Q: What chemical problem does this site pose?

A: The target, an HTH hxlR-type domain-containing protein from a Gemmatimonadota bacterium, presents a broad, mostly helical surface rich in hydrophobic side chains and interspersed with charges. A binder must cover the oily parts without burying unpartnered polar groups. All structures and binding effects discussed here are computed, not measured.

Q: The target sequence is: MFTDRRTYTDFLANVLADRLKQLQALGLIRRRGTGRGATYALTEKGLDLLPAMLELVSWSARHDRHTAAPPDFVARIRRDREAVATALRKNLRRGYGLD

The starting minibinder, with 94 residues, is: DDDIDDIKFFLKAALRFLKKIAKAGSEDALLFMLMFGLMFEALERQTKNKKLKKIYRKAVDKIDAMMIQYAAGKKSNKKKFKFDDDLFDFDFDD

The first variant is D64->T, in the binder's third helix, where the aspartate rests against target Y8. What happens?

A: The replacement is predicted to be beneficial, and this becomes the current lead. Threonine only grazes target F2 and Y8, so its own contacts explain little.

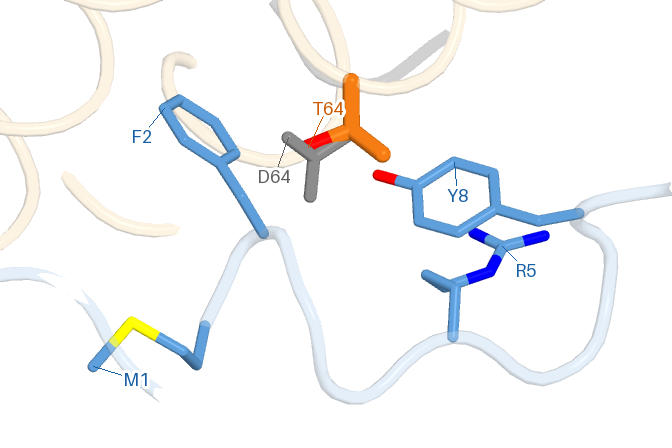
D64->T near target F2 and Y8, with the old side chain gray, the new one orange and target residues blue. Dashes in these pictures mark polar contacts in a single prediction; the discussion ignores those that don't recur across predictions.

Q: And E41->T, in the second helix, where the glutamate touches target M1?

A: The modelled interaction gets weaker. Threonine makes no lasting contact, perhaps because it is too short.

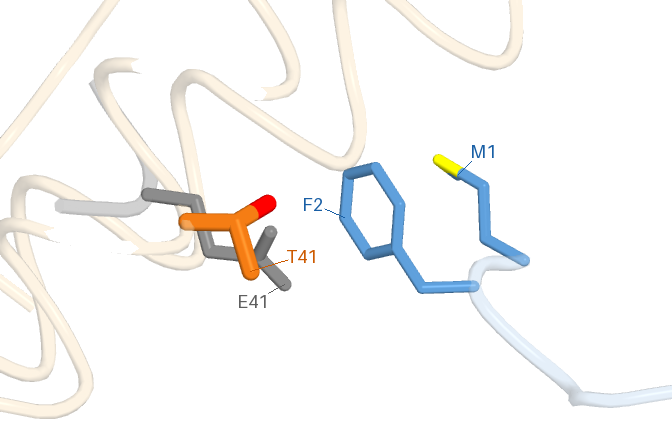
E41->T beside target M1 and F2.

Q: What about M35->F, G37->N and L38->F together? In that helix, M35 contacts target L23, L28, L42, G46 and M53, G37 brushes F2, and L38 meets I29 and Y40.

A: They are expected to reduce affinity. Binder F35 gains target L49 but loses L23 and L28, N37 has no steady partner, and F38 keeps the leucine's contacts. A rigid ring may fit position 35 poorly, though no single replacement can be blamed.

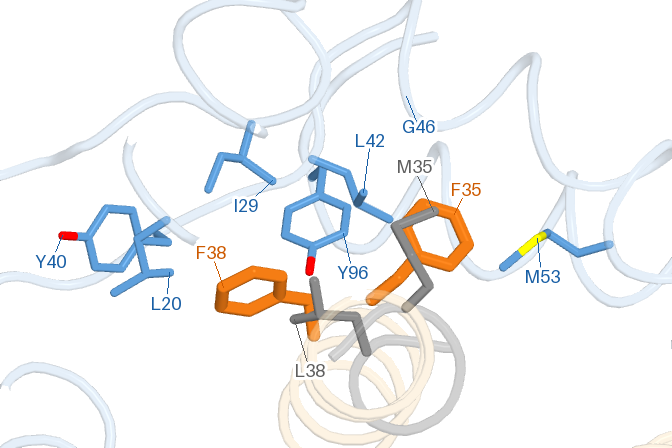
M35->F and L38->F among target I29, Y40, L42 and M53.

Q: Binder F36 lies against target M53 and V57. What does F36->G do?

A: It is predicted to weaken binding. Glycine hardly reaches M53, so this hydrophobic patch probably loses its cover.

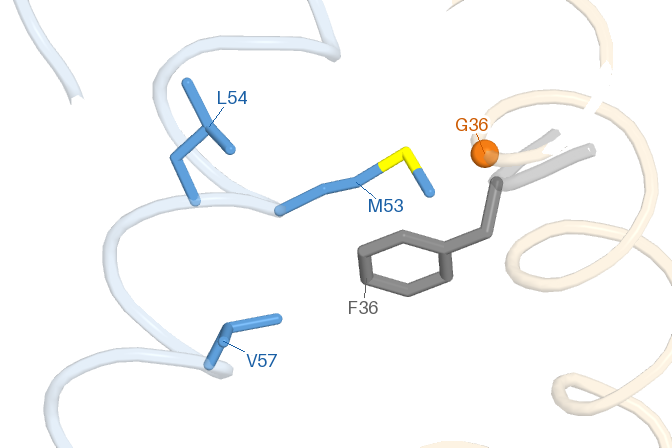
F36->G near target M53, L54 and V57.

Q: What of M35->T alone, in the pocket around target L23, L28, L42 and M53?

A: The prediction is deleterious, and the binder's placement becomes uncertain. A short, polar side chain plausibly cannot fill the space that flexible methionine occupies.

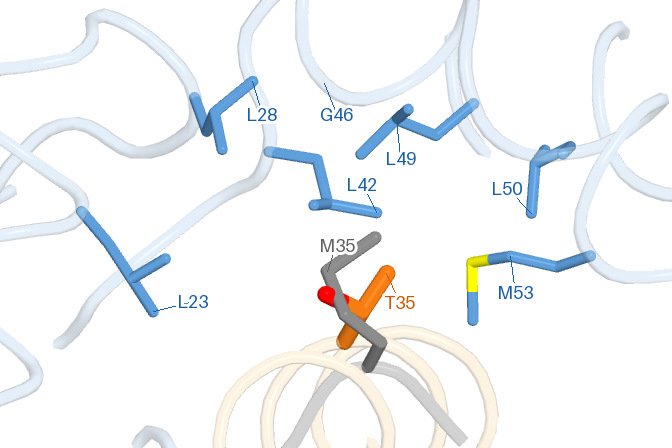
M35->T amid target L23, L28, L42 and M53.

Q: And F36->V, again replacing the ring on target M53 and V57?

A: Affinity is expected to fall. Like glycine, valine only skims M53, suggesting that this position needs reach as well as hydrophobicity.

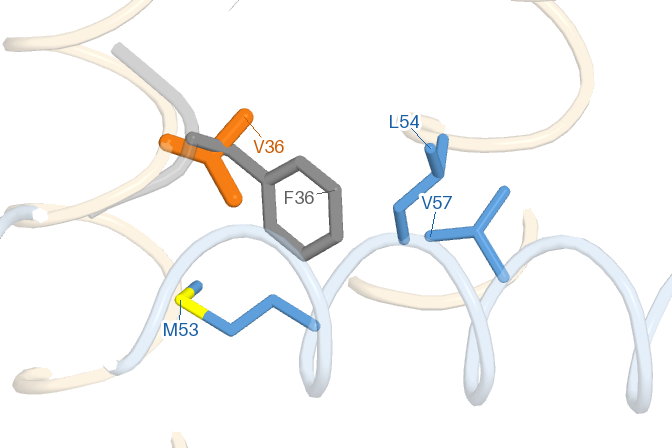
F36->V facing target M53, L54 and V57.

Q: Next come E27->N, L34->K and M67->F. The backbone of loop residue E27 hydrogen-bonds to target R19, L34 sits among L16, R19, L20 and L23, and M67 touches F2.

A: The modelled interaction gets much weaker, with no reliable binding arrangement. Lysine among leucines and beside an arginine is a likely cause, but it is not tested alone.

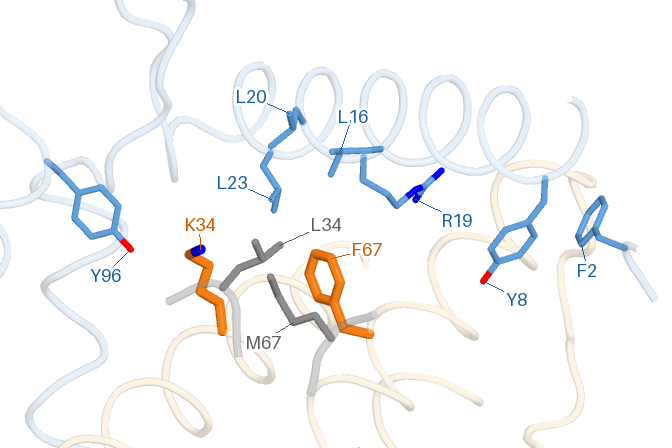
L34->K and M67->F with target F2, L16, R19, L20 and L23.

Q: In the first helix, A14 touches target V57. How does A14->Y fare?

A: It is predicted to be strongly deleterious, and the complex cannot be modelled confidently. There is probably too little room for the ring.

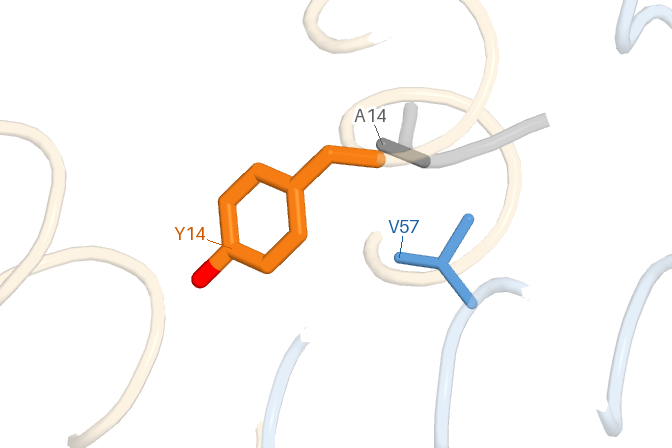
A14->Y next to target V57.

Q: What about K12->Q, A42->G and T64->D, which restores the starting aspartate? K12 and A42 have no steady target contact in the current lead, and T64 grazes F2 and Y8.

A: Together they are expected to enhance affinity greatly, and the variant becomes the current lead. The backbone of binder G42 hydrogen-bonds to target Y96, while Q12 and D64 have no steady partners. Binder A13 gains a backbone hydrogen bond to target S60 and contact with A61. Losing the methyl group at 42 may let Y96 approach, but the credit cannot be divided.

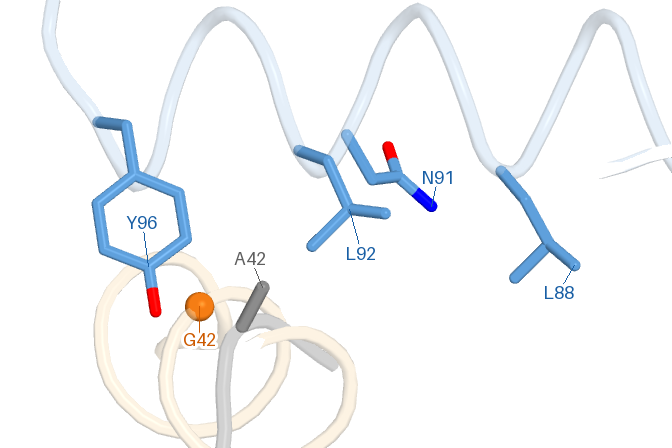
A42->G near target L88, N91, L92 and Y96.

Q: Then A13->I, K20->L and L38->A? A13 has those contacts with target S60 and A61, K20 lightly touches W59, S60, H63 and D64, and L38 meets I29, Y40 and L42 while its backbone bonds to Y96.

A: Binding is predicted to weaken sharply, and no dependable pose emerges. Shrinking L38 may leave a cavity, and leucine at 20 may suit its polar neighbours poorly; the effects are not separable.

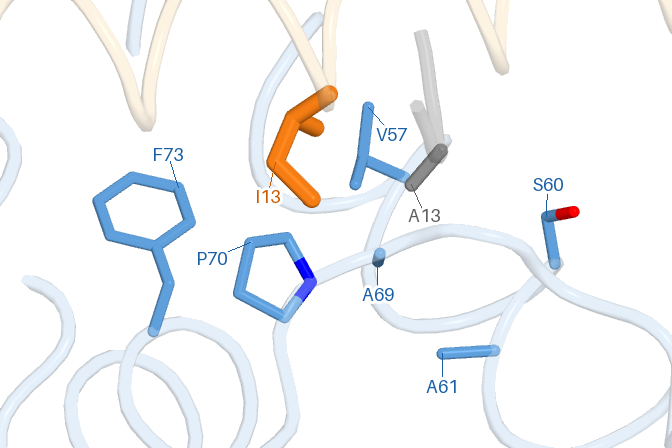
A13->I near target V57, S60, A61 and F73.

Q: And G42->L, I68->V and A72->L? G42 bonds to target Y96, I68 contacts Y8 and L12, and A72 has no steady partner.

A: This set is expected to reduce affinity greatly. Binder L42 touches target L92, G95 and Y96 but lacks the hydrogen bond, V68 trades L12 for F11, and L72 also meets F11. Bulk at 42 may displace Y96, although the other replacements could contribute.

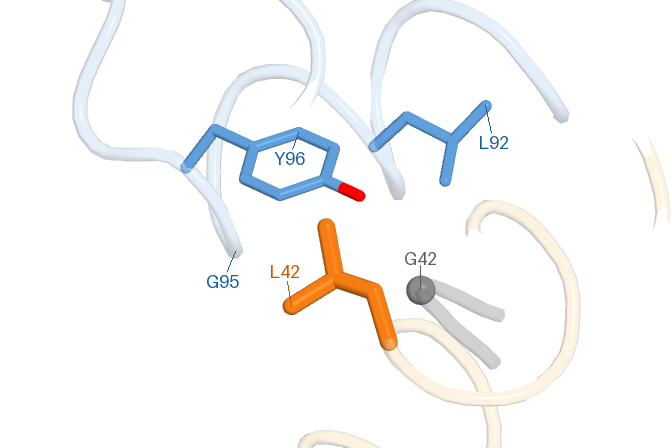
G42->L beside target L92, G95 and Y96.

Q: K75, in the third helix, leans on target F11. What does K75->D do?

A: It is predicted to be neutral, so the current lead stays. Aspartate also touches F11, suggesting that the sign of the charge matters little here.

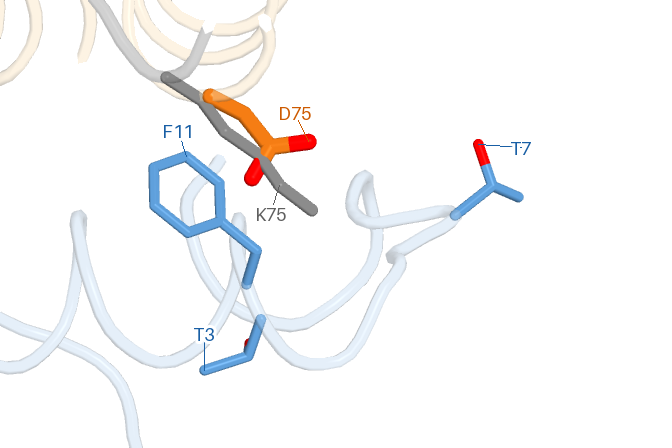
K75->D near target T3, T7 and F11.

Q: And D6->L? This first-helix aspartate touches target F73 and forms a salt bridge with R76.

A: The modelled interaction gets weaker. Leucine keeps the F73 contact but cannot pair with arginine, which is the likely cost.

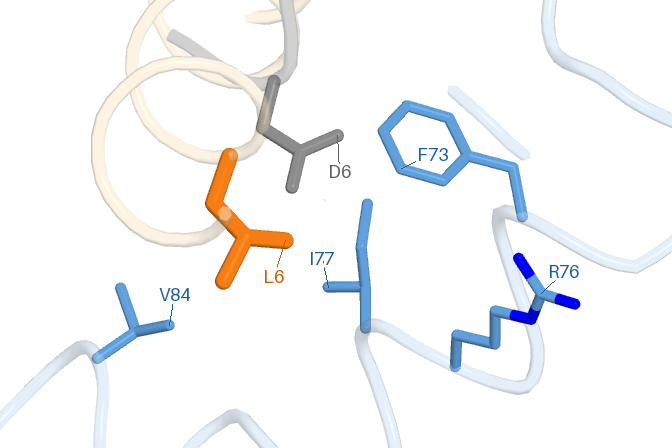
D6->L beside target F73 and R76.

Q: What about F9->L, F10->Y and A71->Q? F9 covers target A68, A69, P70 and F73, F10 contacts L54, V57 and F73, and A71 brushes L12.

A: The combination is predicted to be deleterious. Binder L9 retains only target P70 and F73, Y10 exchanges L54 for I77, and Q71 reaches V15. Reduced coverage or a hydroxyl in oily surroundings could be responsible.

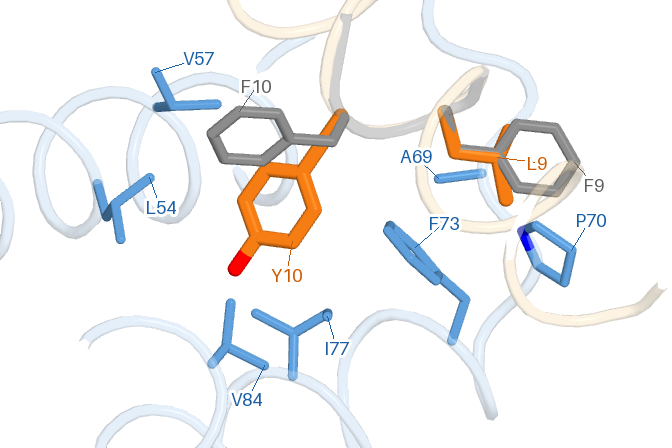
F9->L and F10->Y among target L54, V57, P70, F73 and I77.

Q: How does A13->L fare alone, where alanine touches target A61 and its backbone bonds to S60?

A: It is predicted to strengthen binding and becomes the current lead. Leucine gives up that bond but contacts target A61, T67, A69 and F73, probably filling space that alanine leaves open. Binder K20 now hydrogen-bonds to the backbone of target S60.

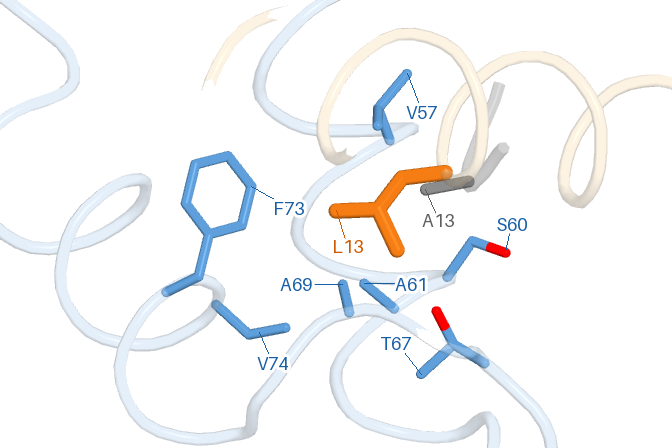
A13->L among target A61, T67, A69 and F73.

Q: And M39->W, in the second helix, where methionine contacts target L50, M53 and L92?

A: A large loss of affinity is expected. Tryptophan keeps those partners and adds L54 and L88, so the contacts alone do not explain it. The rigid ring may crowd the pocket.

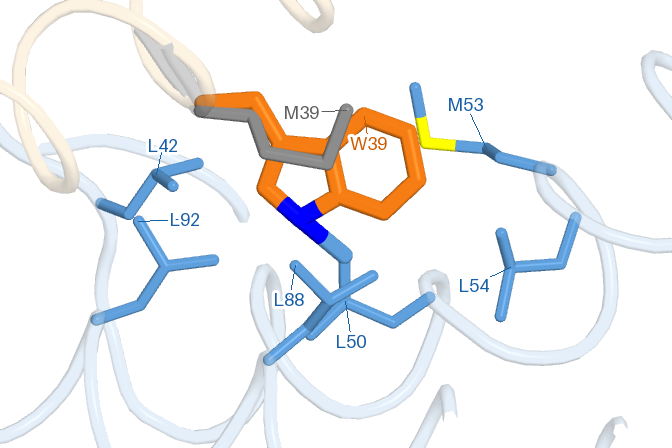
M39->W amid target L50, M53, L54, L88 and L92.

Q: What of L13->I, F17->M and D61->M? L13 contacts target A61, T67, A69 and F73, F17 rests on L56 and S60, and D61 has no steady partner.

A: Predicted binding is essentially unchanged, and the current lead stays. Binder I13 loses target T67 but gains V57 and S60, M17 adds V57, and M61 remains unengaged. Isoleucine can apparently fit at 13, so it need not be the cause of the earlier loss with A13->I.

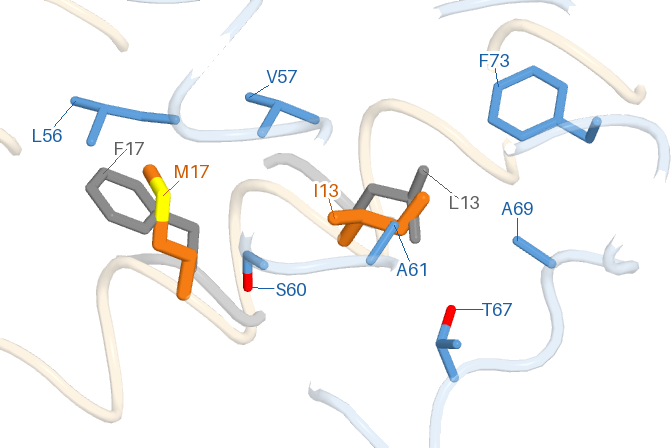
L13->I and F17->M near target L56, V57, S60, A61 and F73.

Q: Which design is best overall?

A: The one carrying K12->Q, A42->G and A13->L, with aspartate back at 64. Its interface is confidently modelled, and it is predicted to bind much more strongly than the start.

Its sequence is: DDDIDDIKFFLQLALRFLKKIAKAGSEDALLFMLMFGLMFEGLERQTKNKKLKKIYRKAVDKIDAMMIQYAAGKKSNKKKFKFDDDLFDFDFDD

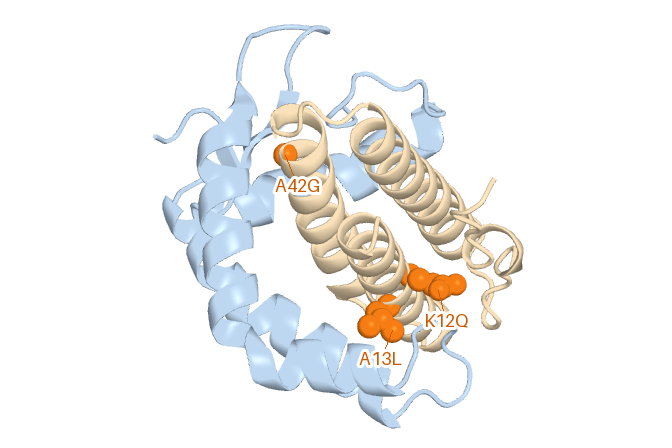
The final complex, with the target pale blue, the binder pale orange and side chains that differ from the start as orange spheres.

Q: What does this target want from a binder?

A: The predictions favor a fitted hydrophobic face on the second helix: flexible methionines at 35 and 39, in pockets on either side of target M53, and phenylalanine at 36 over M53 and V57. Leucines at 34 and 38 and glycine at 42, beside target Y96, also look favorable, though that evidence comes from combined replacements.

On the first helix, they favor a mid-sized hydrophobic residue at 13, a small one at 14, aspartate at 6 to pair with target R76 and, less certainly, phenylalanines at 9 and 10. In the final model, binder R16 and K20 add salt bridges to target D64.

They disfavor large rings at 14 and 39, short side chains at 35, 36 and 41, and probably charge at 34 or bulk at 42. Extra contacts do not guarantee stronger predicted binding when a side chain is the wrong size for its site.